Target, poly [ADP-ribose] polymerase from Emiliania huxleyi: MVRVPASSDEHDHVESDFRRSISAFFLQSRYRSGQQPQVLVEAVHRVQNRPQWRRYCLLRDELRLRERAPDDAAAMRRFERERLYHGTDEATADKIAHNNFNRSFCGKNATRLGHGSYFALHAGYSLRYAPPDGRGVRRIYACRIYVTYKDSQAYPEYLISFRLDK

Starting minibinder: MKIRDIKSKNGRLRVIEYENDETGRYTYHVYQIDDDGDDEDDEELLIAANLPLEELEKIIEDLR

Computed backbone of the complex, before any changes:
């Protein structure tokens, strides 16, 4: 993993998308009464795993062909999301960065997401799966995901390390 | 695989149910579908993937 410089546009885009996603959850859920926790982003790391990214791209192409979409742009608009969130603990975060969510290519379902790997558009749904470590730091992956009705896969693009100040 | 639609504030939720081949447990994808009329203009927005039932229930409660 490579730390994204805090002054970069890349860091700003990932952080602001994350903050909007967390804020939308607190506004629309039962977590209310004017006491939203403050989100303190400590670091953004880019996952640079070229073999896993190539595998994601190859599987995306295969899934597109199975769905018989008229072209790549149409398939991506329907089935790919650039950012869904997955909460994790510290030990699991390291495993995901190295191994991705998918562990097996057994049968036709080898492209399915791993057991217990939940993804949500609103990062707030992922918070309960992102426990703080001994220093209070929580971890959420911002993931690219490709999902059809029959198959699914994800690539963990960014690891967001943050605290909730409450 | 089972597919069902549930009424929501801004249209409907489409819930896709899968049995996990390894565990025998069910997992779910949830899409938001806007009721804009023409089906060709309706986009399915994936809002959650690979959920267990208890997380599906929370998302449905929040969005209905």
């Amino acid at each position: 993993m490579v730390r994204v410089p805090a002054s970069s546009d890349e860091h700003d885009h990932v952080e602001s998308d994350f903050r909007r996603s967390i804020s939308a959850f607190f506004l629309q859920s039962r977590y209310r009464s004017g006491q939203q926790p403050q989100v303190l982003v400590e670091a953004v790391h880019r996952v640079q795993n070229r073999p896993q990214w190539r595998r994601y791209c190859l599987l995306r192409d295969e899934l597109r062909l199975r769905e018989r979409a008229p072209d790549d742009a149409a398939a991506m608009r329907r089935f790919e999301r650039e950012r869904l969130y997955h909460g994790t603990d510290e030990a699991t975060a390291d495993k995901i960065a190295h191994n991705n969510f998918n562990r097996s290519f057994c049968g036709k379902n080898a492209t399915r997401l791993g057991h217990g790997s939940y993804f949500a558009l609103h990062a707030g749904y992922s918070l309960r799966y992102a426990p703080p470590d001994g220093r209070g730091v929580r971890r959420i992956y911002a993931c690219r995901i490709y999902v059809t009705y029959k198959d699914s896969q994800a690539y963990p693009e960014y690891l967001i390390s943050f605290r909730l100040d409450k | 695989m089972k597919i069902r639609d549930i009424k929501s504030k801004n249209g409907r939720l489409r819930v896709i149910e899968y049995e996990n081949d390894e565990t025998g447990r069910y997992t779910y994808h949830v899409y938001q579908i806007d009721d804009d009329g023409d089906d060709e203009d309706d986009e399915e927005l994936l809002i959650a993937a690979n959920l267990p039932l208890e997380e599906l229930e929370k998302i449905i409660e929040d969005l209905r």

All structures and binding effects described here are computed, not measured.

In the first step, once Arg14Gln, Arg25Ala and Glu44Asp are in the sequence, predicted affinity is lower. The binder shifts: positions 14 and 44 leave target Tyr149 for target Arg78, and Ala25 cannot keep the hydrogen bond to target His115. Binder Ile3 and Tyr18 also lose Tyr149, which the new polar contacts apparently cannot offset.

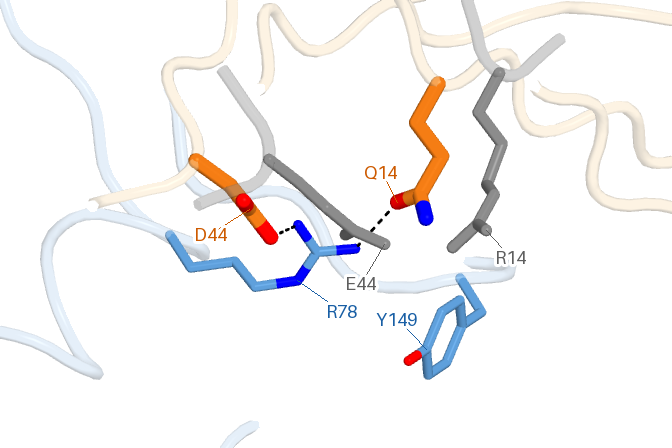
Glu44Asp and Arg14Gln with target Arg78 and Tyr149; in close-ups, old side chains are gray, new ones orange and target residues blue. These views use one predicted model apiece and draw its polar contacts as dashes; the text follows the consensus of the predictions, so the two can differ.

Should Arg25Ser, Leu45Met and Leu46Tyr be made, recognition of the target is expected to deteriorate sharply. No reliable binding mode emerges. Binder Leu46 normally rests against target Leu84, Ile145 and Val147, a nonpolar patch that may accommodate a larger, hydroxyl-bearing ring poorly.

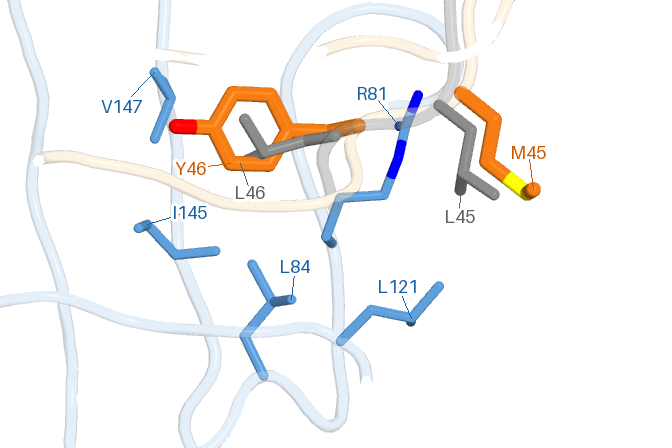
Leu46Tyr and Leu45Met with target Arg81, Leu84, Leu121, Ile145 and Val147.

The modeled complex suggests that Lys9Pro, Glu17Gln and Asp21Glu loosen binding relative to the working design, still the starting sequence. Positions 9 and 17 make no stable contact before or after. In a binder loop, Asp21 hydrogen-bonds to target Asn109, whereas the longer glutamate only grazes target Arg112. Some contacts with target Tyr149 also lapse.

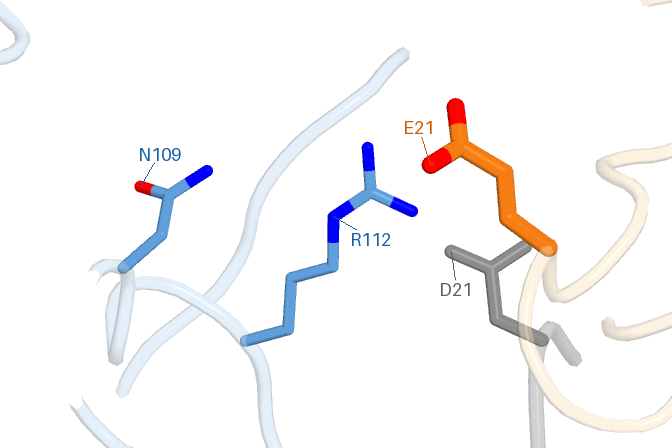
Asp21Glu with target Asn109 and Arg112.

Introducing Leu46Tyr, Ala49Val and Asp62Glu is predicted to lower binding. The binder's placement becomes uncertain, so only the original contacts are known: Leu46 on the nonpolar patch, Ala49 backbone-paired with target Phe119, and Asp62 hydrogen-bonded to target Tyr125. Tyr46 is again a suspect, but is not tested alone.

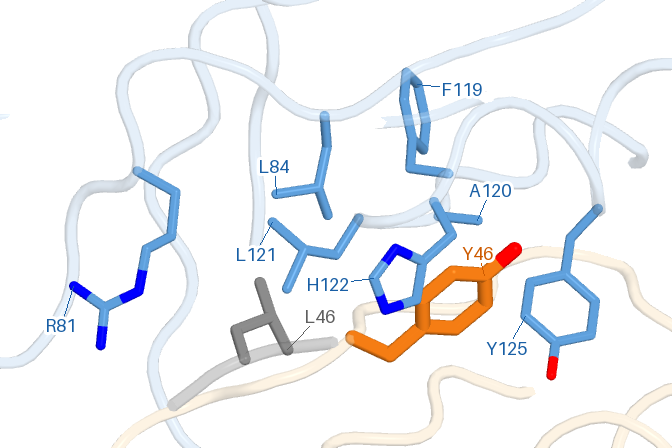
Leu46Tyr, overlaid on the earlier pose, with target Leu84, Phe119, Leu121 and Tyr125.

After Tyr18Arg, Ala49Leu and Lys58Glu, the binder is predicted to bind more tightly, and this variant becomes the working design. Leu49 keeps the backbone pairing with target Phe119 and extends to target Leu113, Ile145, Val147 and Ser152, covering surface that alanine cannot reach. On the binder's helix, Glu58 turns a like-charge encounter with target Arg128 into a salt bridge. Arg18 gives up ring packing but hydrogen-bonds to the backbone of target Tyr149 and Lys150. Any of these could contribute.

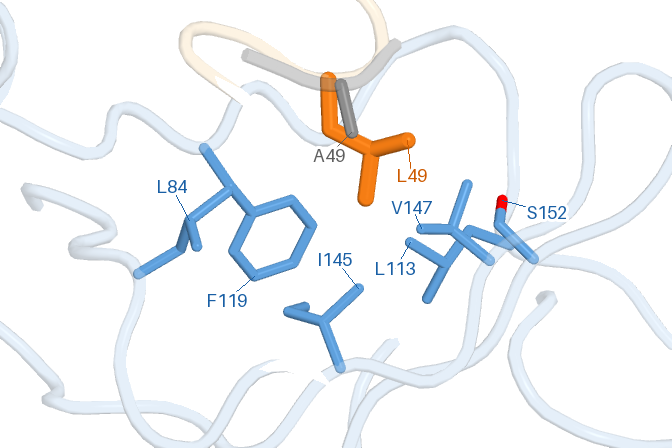
Ala49Leu with target Leu113, Phe119, Ile145, Val147 and Ser152.

Once Arg18Asn, Tyr31Met and Leu46Glu are in place, computed affinity is much lower. The model finds no dependable pose. Glu46 would put a charge against target Leu84 and Val147, which is probably costly, while the other substitutions alter binder residues that hold target Tyr149.

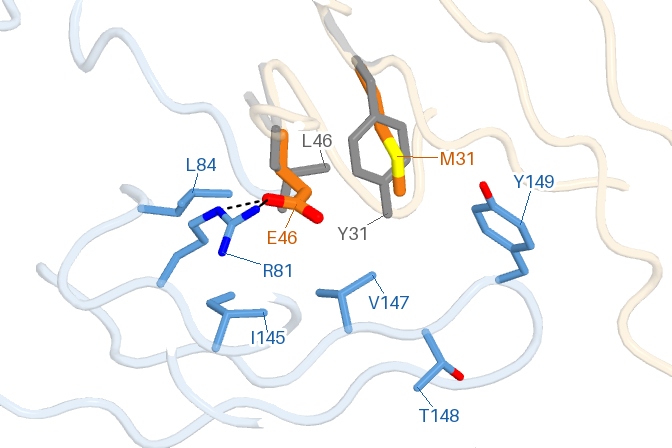
Leu46Glu and Tyr31Met with target Leu84, Val147 and Tyr149.

Should Glu22Asp, Glu43Asp and Leu51Ala be made, recognition is predicted to improve, and all three are carried forward. The local contacts explain little: Asp22 brushes target Thr111 and Arg112, Asp43 has no stable partner, and Ala51 lies against target Tyr118 as leucine did. Elsewhere, binder Lys9 reaches the backbone of target Gln28 and binder Ile47 settles on target Leu121, so the benefit may be indirect.

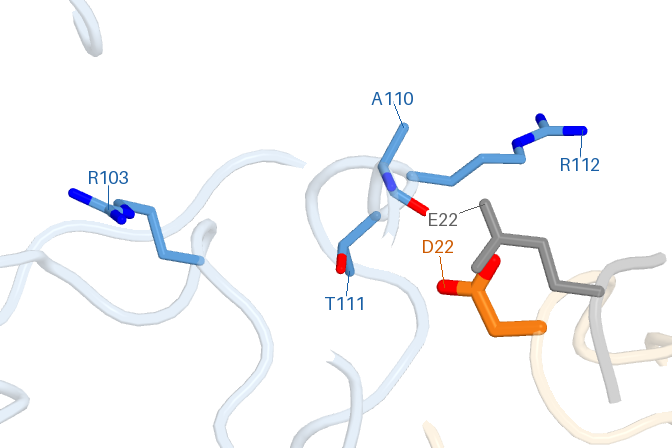
Glu22Asp with target Thr111 and Arg112.

Modeling suggests that Arg18Tyr, Asp22Glu and Leu46Ile loosen binding relative to the new working design. Ile46 still covers target Leu84 and Val147, and Glu22 only skims target His115. Tyr18 gains target Leu113 but drops the hydrogen bond to target Lys150. The salt bridge from binder Glu58 to target Arg32 also disappears, so the cost may be distributed.

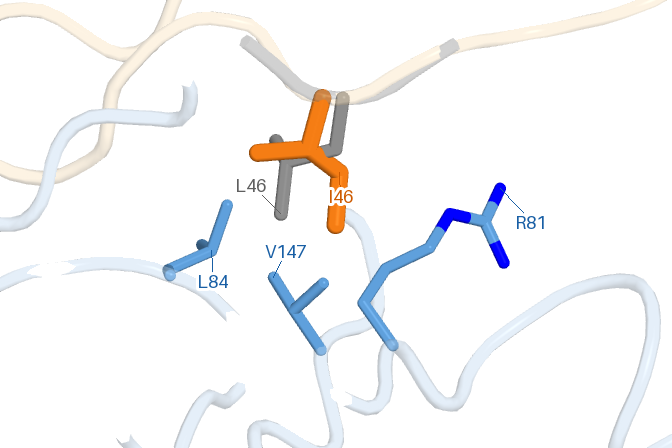
Leu46Ile with target Arg81, Leu84 and Val147.

Introducing Ile16Val, Leu45Lys and Leu49Ile is expected to leave binding about intact, and the working design stays. Val16 still meets target Tyr149, while Lys45 has little contact with target Leu121, on which leucine packed. Ile49 retains its backbone pairing and trades target Ser152 for Leu84, suggesting that this patch accepts either branched side chain.

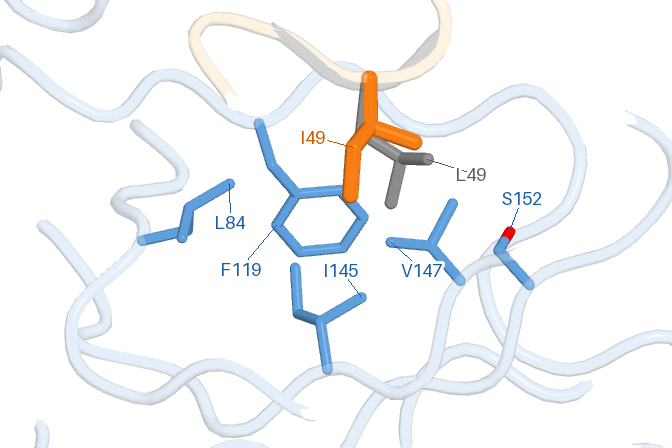
Leu49Ile with target Leu84, Phe119, Ile145, Val147 and Ser152.

After Leu46Val, Pro52Met and Glu55Met, the binder is expected to bind far more loosely. Its position cannot be confidently assigned. Methionine cannot reproduce the bonds from binder Glu55 to target Tyr118, Arg128 and Tyr129. Losing the rigid proline against Tyr118 and shortening the side chain at 46 may add to the damage.

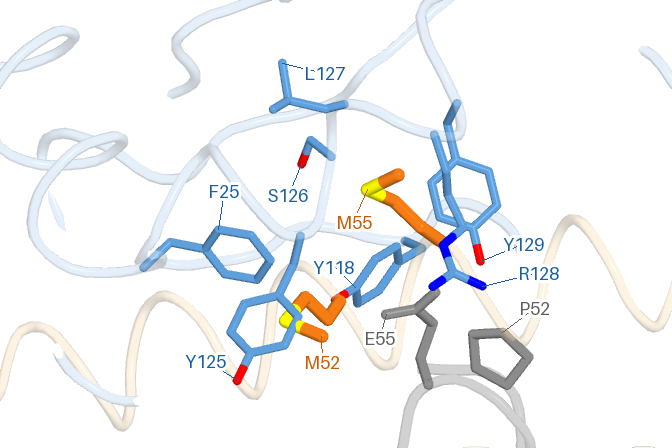
Glu55Met and Pro52Met, overlaid on the earlier pose, with target Tyr118, Arg128 and Tyr129.

With Asp42Tyr, Leu46Tyr and Asn50His in the sequence, predicted affinity is much lower. The binder docks differently, with Tyr46 leaving the nonpolar patch for target Tyr118, Phe119, Ala120 and Tyr125. Tyr42 forfeits a salt bridge to target Arg77, and His50 lies on target Phe105, abandoning the asparagine's hydrogen bonds to the backbone of target Gly114 and Ser117.

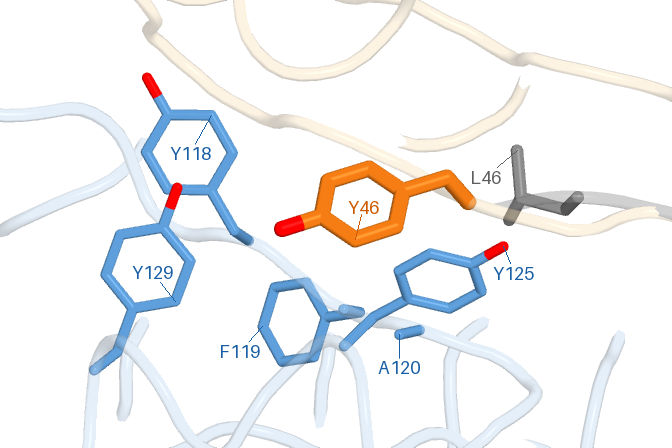
Leu46Tyr, with the old binder overlaid on the new pose, beside target Tyr118, Phe119, Ala120 and Tyr125.

Should Arg14Pro, Leu45Ala and Ala51Gly be made, modeled recognition deteriorates severely. No trustworthy complex forms. Proline removes a hydrogen bond to target Tyr149 and may disrupt the binder's second strand, while Ala45 and Gly51 offer less surface to target Leu121 and Tyr118, respectively.

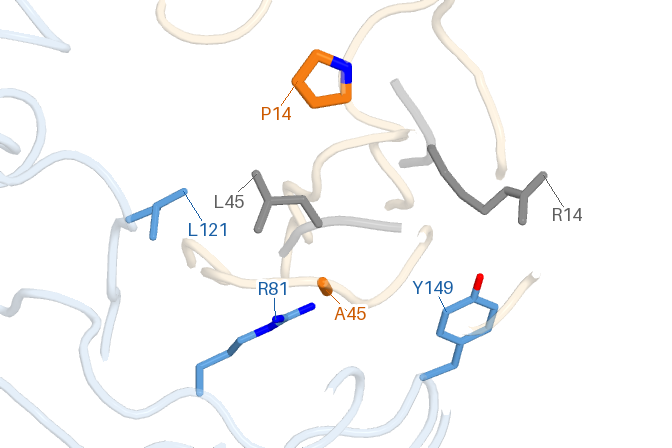
Leu45Ala and Arg14Pro, overlaid on the earlier pose, with target Arg81, Leu121 and Tyr149.

The modeled complex indicates that Arg18Tyr, Tyr31Ser and Glu58Asp weaken binding. Asp58 keeps the salt bridge to target Arg128 and swaps target Arg32 for Arg30. The likelier cost lies at target Tyr149: Tyr18 turns toward target Leu113 and Gly114, the small Ser31 loses contact, and binder Met1 and Ile3 also let go.

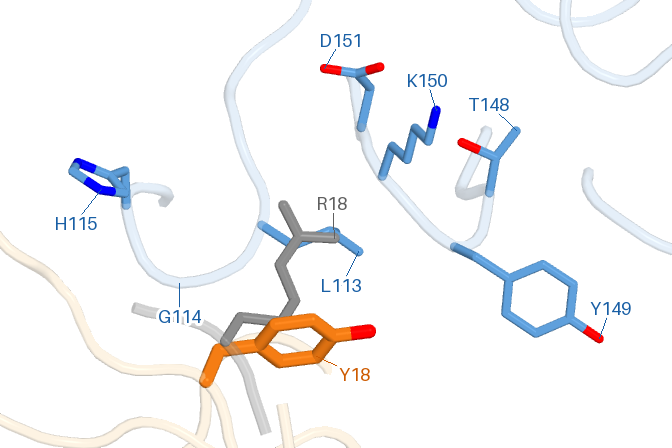
Arg18Tyr with target Leu113, Gly114, Tyr149 and Lys150.

Introducing Thr27Ile, Glu44Ala and Glu55Ala lowers computed binding. Ile27 gains packing on target His115, but Ala44 loses its hydrogen bonds to target Arg81 and Tyr149. Ala55 still touches target Tyr118 but cannot bond with it or with target Arg128 and Tyr129. The added packing apparently does not replace these polar interactions.

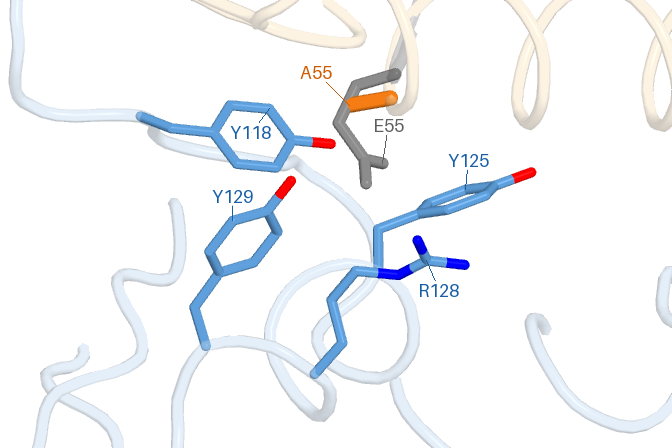
Glu55Ala with target Tyr118, Tyr125, Arg128 and Tyr129.

After Asp42Gln, Asn50Lys and Asp62Asn, the binder is predicted to bind much more weakly. Its pose shifts, and Lys50 pairs with target Gly116 and Ser117 through its backbone instead of making the asparagine's contacts. Neutral Gln42 and Asn62 lose salt bridges to target Arg77 and Arg32, respectively, and Asn62 also loses hydrogen bonds to target Ser29, Tyr31 and Tyr125. Removing acids while adding a base probably suits this arginine-rich surface poorly.

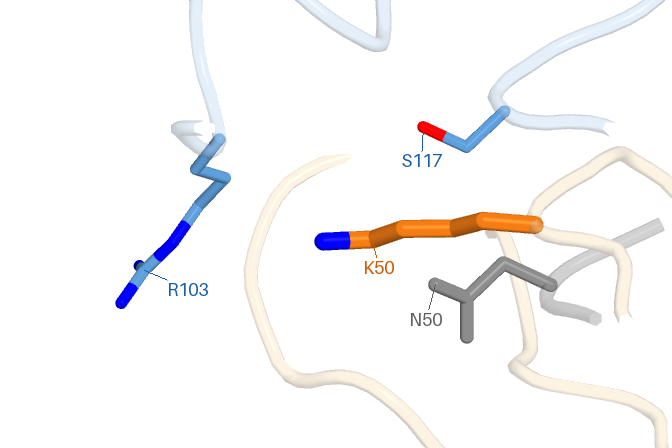
Asn50Lys, with the old binder overlaid on the new pose, beside target Arg103 and Ser117.

Once Leu45Ile, Ile47Leu and Ala51Ile are present, expected affinity is lower. Backbone pairing with target Leu121 survives at position 47, but neither Ile45 nor Leu47 packs well on that residue. Ile51 makes only glancing contact with target Tyr118 and Phe119. Shape therefore seems to matter here, beyond hydrophobicity.

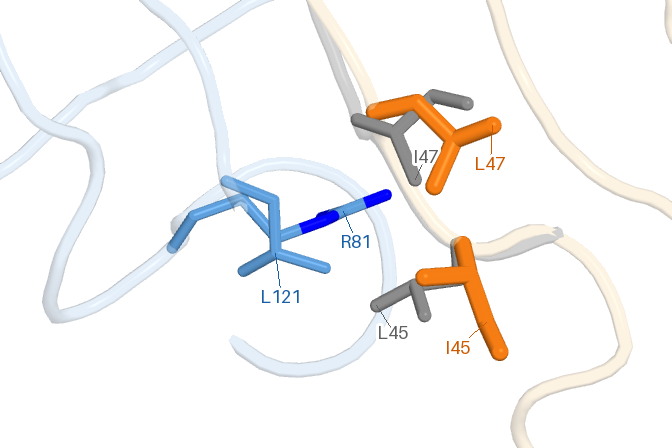
Ile47Leu and Leu45Ile with target Arg81 and Leu121.

Should Leu46Phe, Leu49Met and Glu55Gln be made, recognition is predicted to deteriorate. Phe46 stays on the nonpolar patch and adds target Ile145, while Met49 trades target Val147 for Gln153. Gln55 keeps a hydrogen bond to target Tyr129 but loses the one to target Tyr118 and the salt bridge to target Arg128. The missing charge is a plausible cause, though it is not isolated.

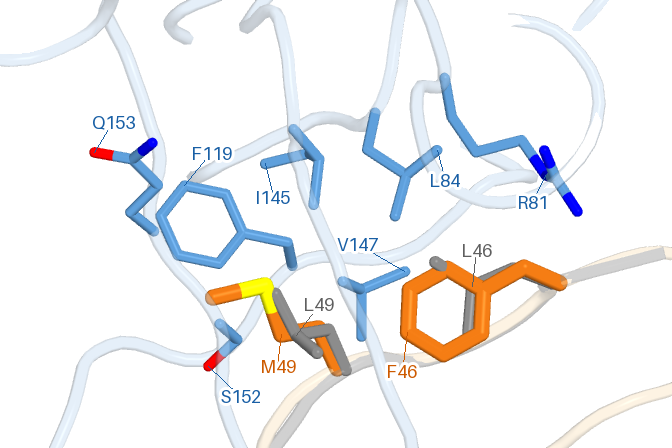
Leu49Met and Leu46Phe with target Leu84, Phe119, Ile145, Val147 and Gln153.

The model suggests that Ile16Leu, Leu49Ile and Asp62Glu loosen binding. Leu16 keeps target Tyr149, and Ile49 packs as it did in the step that left predicted binding about unchanged. Suspicion thus falls on Glu62, which retains the charge but only grazes target Gln28, Ser29 and Tyr125, losing the aspartate's hydrogen bonds and its salt bridge to target Arg32.

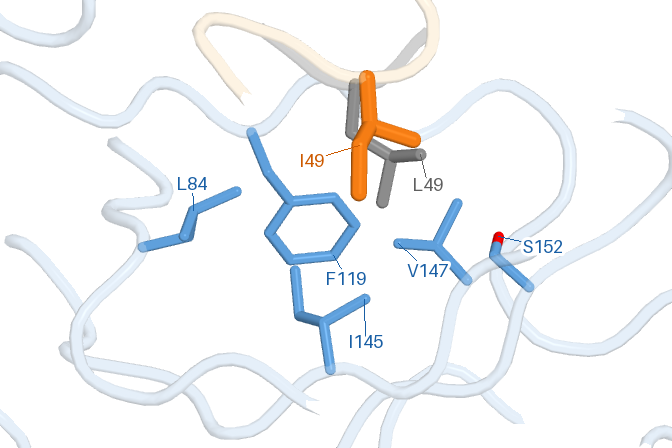
Leu49Ile with target Leu84, Phe119, Ile145, Val147 and Ser152.

The best design overall carries Tyr18Arg, Glu22Asp, Glu43Asp, Ala49Leu, Leu51Ala and Lys58Glu. It has a confidently modeled interface and is predicted to bind far better than the starting minibinder.

Final sequence: MKIRDIKSKNGRLRVIERENDDTGRYTYHVYQIDDDGDDEDDDELLIALNAPLEELEEIIEDLR

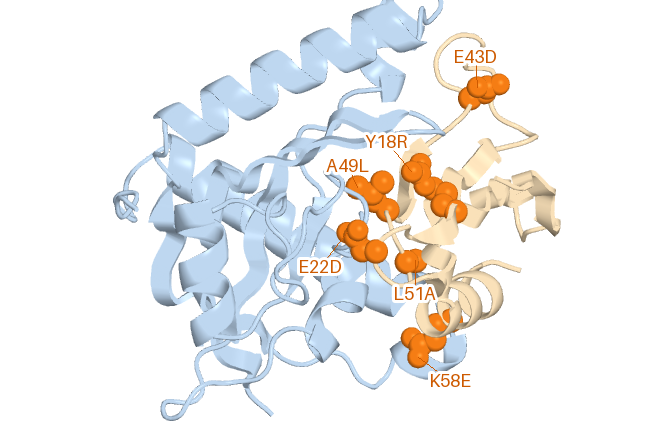
The final complex, with the target pale blue, the binder pale orange and side chains that differ from the start as orange spheres.

Because substitutions come in groups, preferences at single positions are inferences. The predictions favor a binder whose backbone at positions 47 and 49 pairs with target Leu121 and Phe119. Binder Leu45 and Ile47 cover Leu121, while Leu46 and a leucine or isoleucine at 49 cover the patch formed by target Leu84, Ile145 and Val147. Binder Asn50 holds the backbone of target Gly114 and Ser117, and compact Ala51 and Pro52 lie against target Tyr118.

Around this core, the predictions favor enclosing target Tyr149 with binder Met1, Ile3, Ile16 and Tyr31, supported by hydrogen bonds from binder Arg14, Arg18 and Glu44. They also favor acids facing the target's arginines: binder Asp21 at Arg112, Asp42 at Arg77, Glu55 and Glu58 at Arg128, and Glu58 and Asp62 at Arg32. The changes to avoid are replacing binder Leu46, particularly with tyrosine or glutamate, replacing Asn50, neutralizing the interface acids, lengthening Asp62 and stripping contacts from target Tyr149.